# A minibinder against the mini-circle protein

A tryptophan sits among prolines on a loop of the mini-circle protein from Microbacteriaceae, offering a broad aromatic surface to a partner. This protein is the target, and the binder is a helical design of 69 residues. All structures and outcomes here are computed predictions, untested by experiment.

Target sequence: MTIPKDLLLATLGAQRRRVLDTLDGLPTEALTRSAVPSGWSPLGMVRHLTLDVERFWFQGVVAGEALDLPTDDEVWHPSPFPSRRQILDDHEAAAARSDRIIESTALDARPSSRALALYPWAPDRSLLETVLHVITETATHAGHLDVGRELVDGHQHLVLTEFTDGS

Starting binder: SRFERALANAQGEYLSGAPPRAQKRIFEEVVAQRTDDARRRALRELLREEGVSERTSDELIEAVWRALE

The two are predicted to dock like this:
Amino acid sequence: MTIPKDLLLATLGAQRRRVLDTLDGLPTEALTRSAVPSGWSPLGMVRHLTLDVERFWFQGVVAGEALDLPTDDEVWHPSPFPSRRQILDDHEAAAARSDRIIESTALDARPSSRALALYPWAPDRSLLETVLHVITETATHAGHLDVGRELVDGHQHLVLTEFTDGS
Amino acid sequence: SRFERALANAQGEYLSGAPPRAQKRIFEEVVAQRTDDARRRALRELLREEGVSERTSDELIEAVWRALE
């Protein structure tokens, strides 16, 4: 059975939309503050998905581009914080670039010798394995954002009211 | 090297979602150790610092050394 690229792209796209939907309706101060002890904010999470996930795995590891990798502080706690619009535009541009790389690369292709020399800590895995990793990480962070949103204003993405009634 | 590939591959399998800088730091600090025993100890300590459970740490470490057999 052959896994079509349009299914992979649709699945990844769905996870990206989940992430962005968690931001809808939050006031600006909530987007740059943390509701959790680990300290991430919603817009910090979108920056992480843009810079550490979309750009690193597809532009860096798959495409072999030499990236200027940001520090954790530059990703999660930029000062000043870019606007919501800038952060969302950057994510959209990175996602579009990722999709073009996925479309133009064979699913069984592995990182080039150049890419592995640039990023020796990156695993030597096929494009298919890399796309599945990115889908998994994006979905995981969408879940983190769901819980973070609930802590801020009580919005519940998952409809499991029978479990939440046991206070 | 074979150790470097084994380590990078195991990190990819067991540390899904870790930032590239954290993966890079673990990789570089472990590779810099001079002996297998020092590499194993450093890997376990760095995984603990990153909040990785003892179970996942055991599995990651075992995967690295199994790949070298």

The tryptophan is target W121. In the starting model, binder A8, K24 and F27 rest against it, while binder R5 and N9 hydrogen-bond to the nearby target backbone. Each candidate alters the running best, initially the starting binder, and all changes are to binder residues.

## Helix 2 and the preceding loop

Q23->K changes a helix 2 glutamine that only grazes target W57 and W121. If it goes ahead, the running best is predicted to be matched as a binder. Lysine grazes the same rings, and its charge apparently finds no partner. Q23 stays.

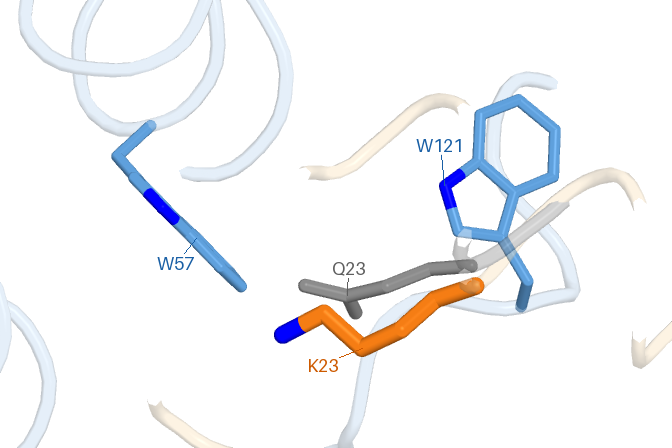
Q23->K beside target W57 and W121, with the old side chain gray, the new one orange and target residues blue. Only one of the repeated predictions is pictured each time, with dashes for its possible hydrogen bonds; the text goes by what most predictions agree on, which may be fewer bonds.

K24->A shortens a helix 2 lysine lying against target W121. Predicted engagement of the target persists about unchanged. Alanine still meets the ring, while binder S16 gains a hydrogen bond to target H133 and binder P19 reaches target D72. The lysine's long chain seems dispensable, but the change is not adopted.

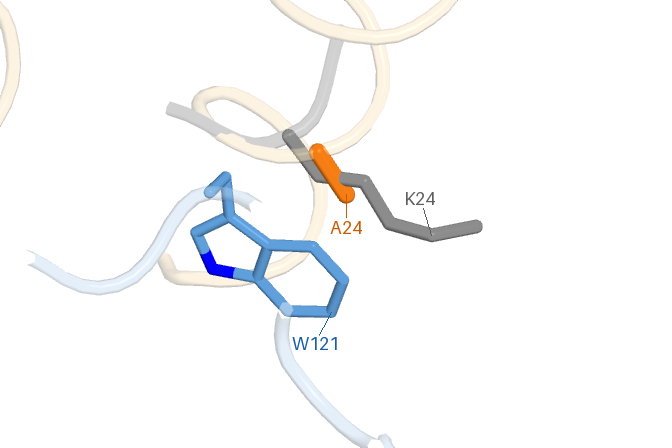
K24->A beside target W121.

S16->G removes a loop side chain that brushes target H133. The modeled complex suggests essentially the same binding as the running best. Glycine keeps that faint contact, so the hydroxyl probably contributes little. S16 stays.

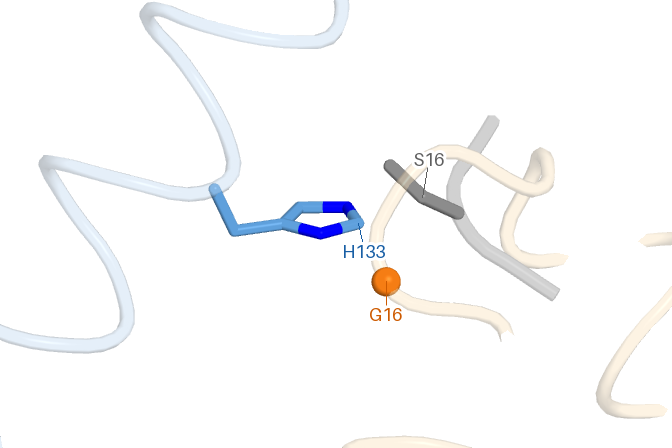
S16->G near target H133.

R21->V + F27->V alters helix 2 twice. R21 hydrogen-bonds to the backbone of target P70 and touches T71, while F27 covers target P120 and W121. Against the running best, the pair is predicted to make a poorer binder. V21 trades the arginine's contacts for one with target D72, V27 reaches only W121, and binder E4 now meets P120. Valine is short and poorly suited to helices, which could matter at either position. The pair is dropped.

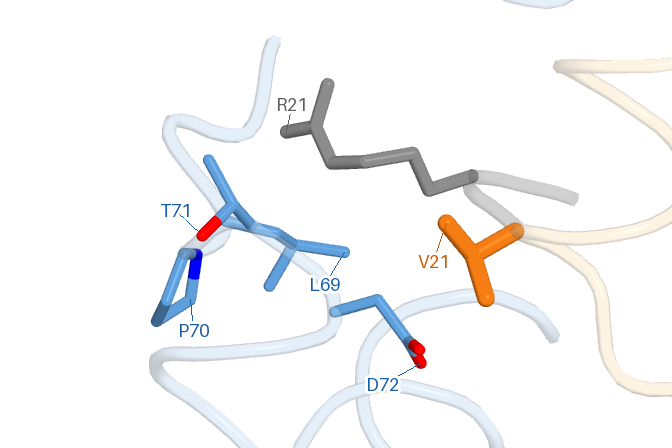
R21->V beside target L69, P70, T71 and D72.

## Helix 1 and the periphery

R5->V replaces a helix 1 arginine that leans on target L116 and hydrogen-bonds to the backbone of P120 and A122. In this variant, the predicted interaction is preserved. Valine makes no lasting contact, though the backbone of binder G12 gains a hydrogen bond to target R125. The arginine's bonds may be worth less than they appear, or the new bond may compensate. R5 stays.

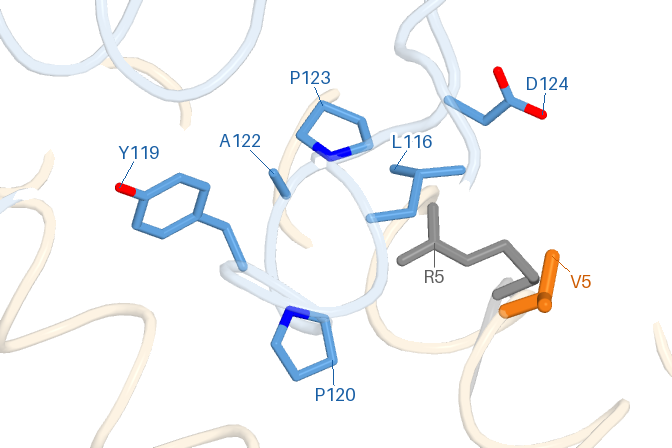
R5->V with target L116, Y119, P120, A122, P123 and D124.

E62->D shortens a helix 4 glutamate with no persistent target contact. In predicted binding, this candidate is on par with the running best. Aspartate keeps the charge and also stays clear of the target. The bond from binder G12 to target R125 appears again, so it is not specific to one change. E62 stays.

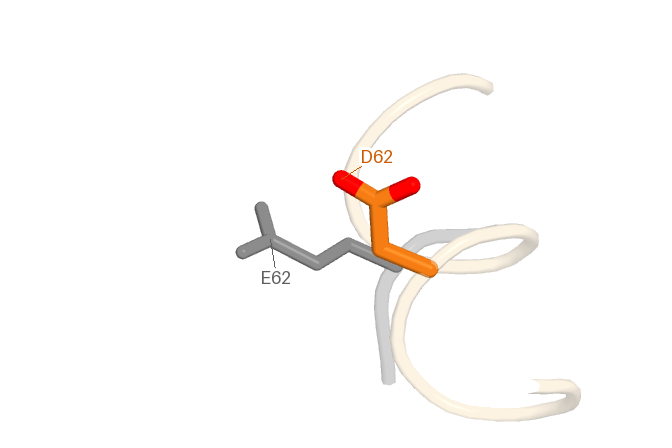
E62->D, with no target residue near enough to draw.

A8->L + N9->W enlarges two helix 1 neighbors. A8 sits against target W121, and N9 hydrogen-bonds to the backbone of target D124. If the pair goes ahead, the running best is predicted to remain by far the better binder. The variant cannot be placed reliably on the target, so its contacts are unknown. Added bulk plausibly crowds the target loop, though neither change is tested alone. Both are discarded.

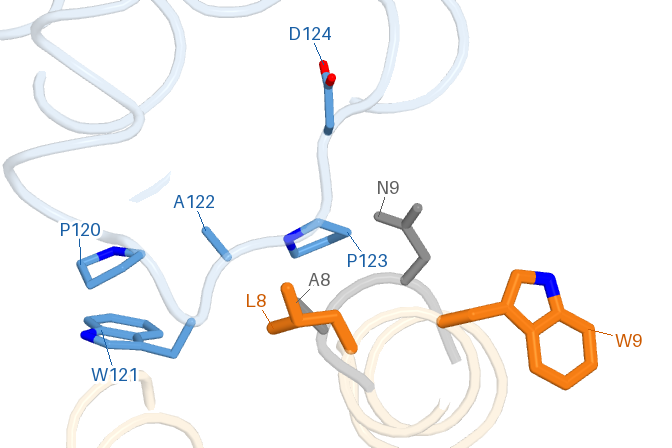
A8->L + N9->W with target P120, W121, A122, P123 and D124.

## Around the target's tryptophan loop

F27->P replaces the helix 2 ring covering target P120 and W121. Predicted engagement wanes sharply, and no dependable binding arrangement emerges. Proline lacks the backbone NH that a helix needs, so it probably distorts helix 2 as well as removing hydrophobic surface. F27 stays.

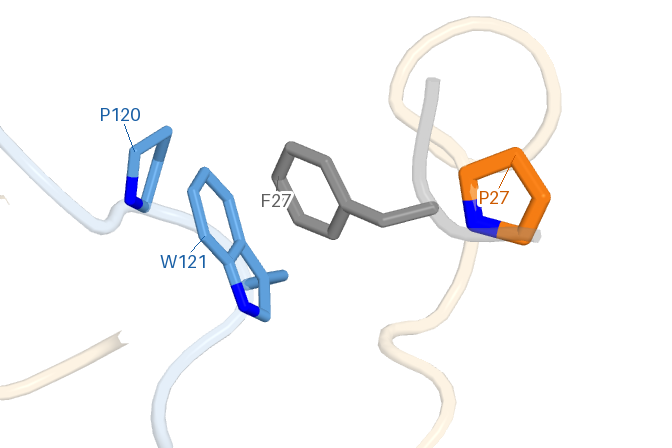
F27->P laid onto the pose of the running best, beside target P120 and W121.

G12->D adds a side chain where helix 1 skims target P123 and R125. The modeled complex suggests looser binding than the running best. Yet aspartate contacts P123 and forms a salt bridge with R125, so the contacts do not explain the loss. Stripping water from a carboxylate in close quarters may cost more than the bridge returns. G12 stays.

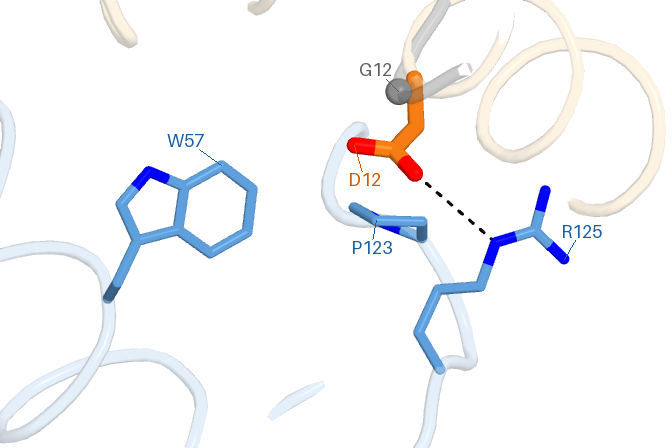
G12->D with target W57, P123 and R125.

N9->Y + R21->T replaces the residues that hydrogen-bond to the backbone of target D124 and P70, respectively. Against the running best, predicted binding is about unchanged. Both bonds vanish: Y9 grazes target P123, T21 skims target L69 through D72, and binder Q23 settles against target W121. Neither bond looks essential. This tolerance hints that positions 8 and 27 mattered more in the earlier pairs, without proving it. The pair is not adopted.

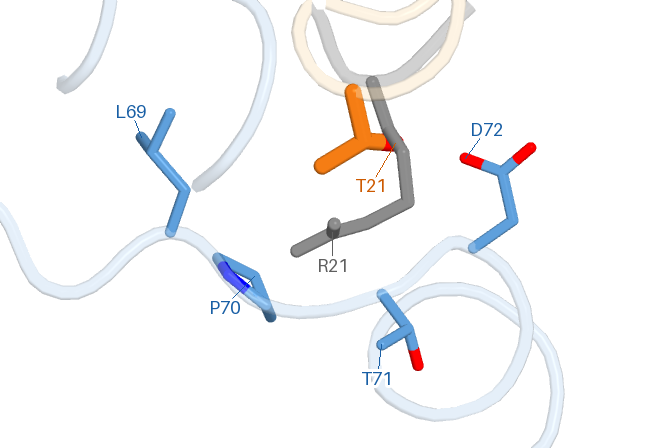
R21->T beside target L69, P70, T71 and D72.

F27->I puts a branched aliphatic side chain in place of the ring on target P120 and W121. In this variant, the predicted interaction is weakened. Isoleucine touches only W121. New contacts from binder G12, A18 and P19 to target R125, H133 and E137, respectively, do not make up the difference. Like valine, isoleucine branches next to the backbone and may fit this helical position poorly. F27 stays.

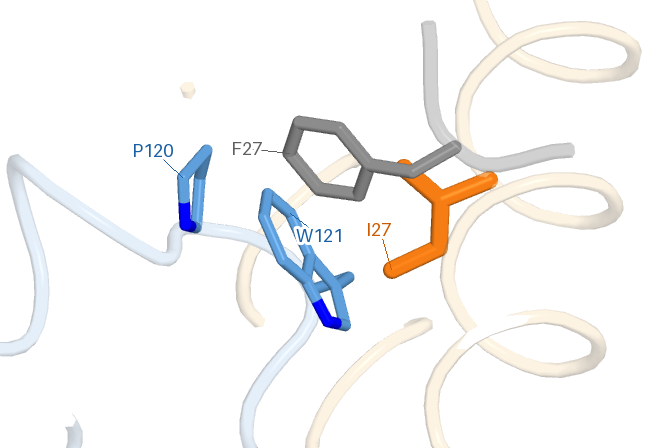
F27->I beside target P120 and W121.

F27->M offers a flexible side chain in place of the same ring. In predicted binding, it is level with the running best. Methionine also touches only target W121, so losing P120 cannot by itself explain the isoleucine result. The position seems to prefer a long, helix-compatible hydrophobic residue, aromatic or not. F27 is retained.

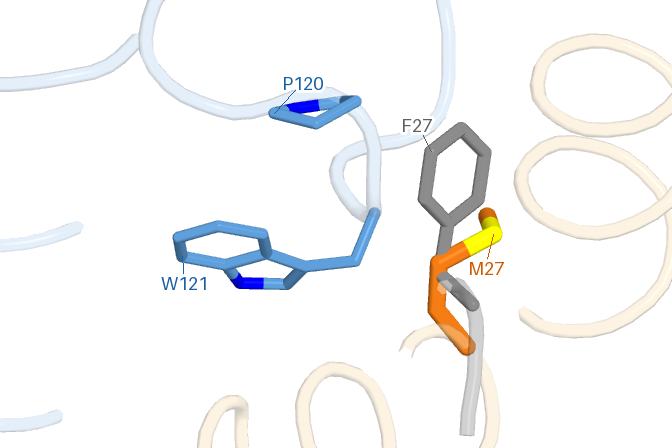
F27->M beside target P120 and W121.

## The connecting loop and surrounding helices

A18->S + P19->N makes the loop between helices 1 and 2 more polar. A18 has no regular target contact, and P19 brushes target H48. If the pair goes ahead, the running best is predicted to be outperformed. S18 lightly meets target H133 and E137, and N19 rests against H48. Binder G12 hydrogen-bonds to target R125, and binder R21 reaches target D52. Polar side chains may suit this patch of histidines and acids, or removing proline may let the loop settle, but the two changes cannot be credited separately. This candidate becomes the running best.

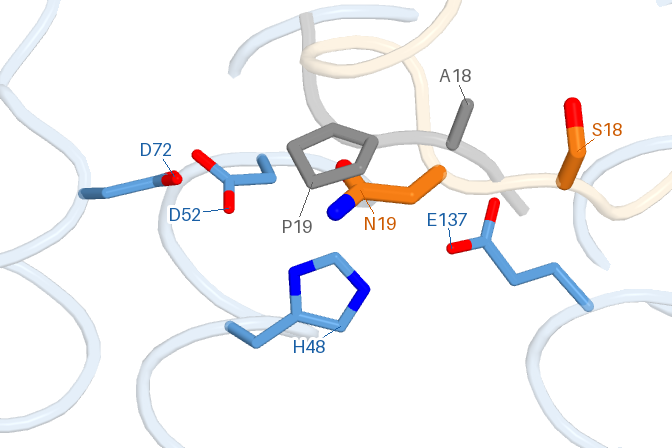
A18->S + P19->N with target H48, D52, D72 and E137.

E45->R reverses a charge on helix 3, at a position that does not engage the target. Predicted engagement persists at about the same level. Arginine finds no partner either, probably because it is too far from the site. E45 stays.

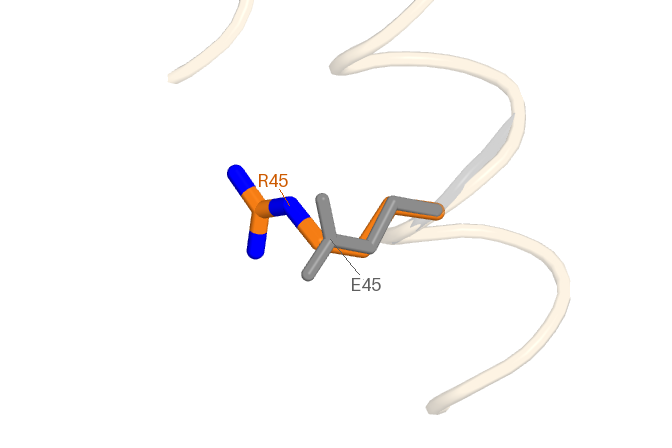
E45->R, with no target residue close enough to show.

Q11->M replaces a helix 1 glutamine with no sustained target contact. The modeled complex suggests tighter binding than the running best. Methionine makes no such contact either, but the loop's contacts shift: binder S18 hydrogen-bonds to target W57 and H133 and, through its backbone, to E137. Meanwhile, binder G17 loses its backbone bond to H133, N19 leaves target H48, and R21 leaves target D52. The benefit is presumably indirect, perhaps through the binder's internal packing. M11 is carried forward.

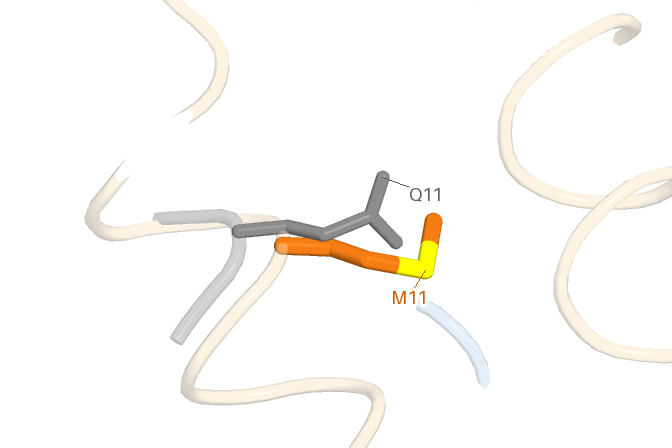
Q11->M, with no target residue within drawing range.

P20->H replaces the proline at the start of helix 2, which lies against target D52 and F56. Against the running best, it is predicted to make a better binder. Histidine keeps both contacts, adds target W57 and W121, and hydrogen-bonds to D52 and W121, with a backbone bond to W121 as well. Binder S18 gives up its previous bonds, the backbones of G17 and S18 bond to target H133, and N19 returns to target H48. A polar ring likely suits this pocket because it can fit among aromatics while also satisfying an acid. H20 joins the running best.

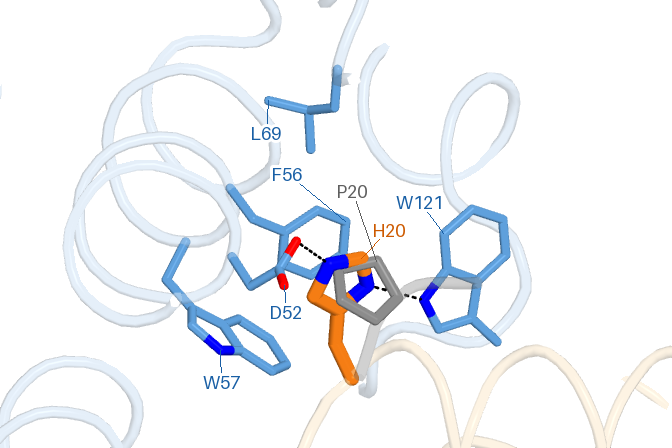
P20->H among target D52, F56, W57, L69 and W121.

N19->L swaps the loop asparagine resting on target H48 for a hydrophobic residue of similar size. In this variant, the predicted interaction is weakened. Leucine still touches H48, so the contacts leave the loss unexplained. Asparagine may better suit the polar surroundings or the shape of the loop. N19 stays.

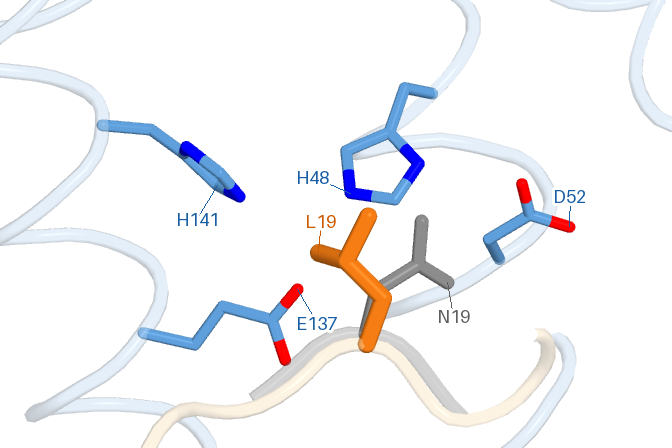
N19->L with target H48, D52, E137 and H141.

## What the target wants from a binder

The best design carries Q11->M + A18->S + P19->N + P20->H. It is predicted to bind far better than the starting binder, with a confidently modeled interface.

Final binder: SRFERALANAMGEYLSGSNHRAQKRIFEEVVAQRTDDARRRALRELLREEGVSERTSDELIEAVWRALE

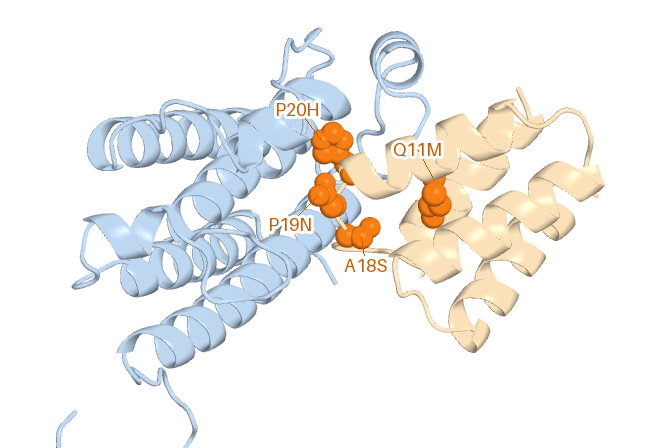
The final complex, with the target pale blue, the binder pale orange and side chains that differ from the start as orange spheres.

The predictions favor surrounding target W121 with binder A8, H20, K24 and F27. Histidine at position 20 supplies both ring contacts and hydrogen bonds, linking W121 to target D52, F56 and W57. Position 27 does best with phenylalanine or methionine, whereas position 24 tolerates alanine.

In the binder's loop, they favor S18 and N19, with the backbones of G17 and S18 bonding to target H133 and N19 against target H48. Methionine at position 11 appears to help indirectly, and glycine at position 12 leaves a backbone bond to target R125 available. Binder R5 and N9 bond to the target backbone, and R21 ends up in salt bridges with target D52 and D72, although all three were replaceable in the starting design.

The predictions disfavor proline or isoleucine at binder position 27, valines at 21 and 27 together, combined bulk at 8 and 9, aspartate at 12 and leucine at 19.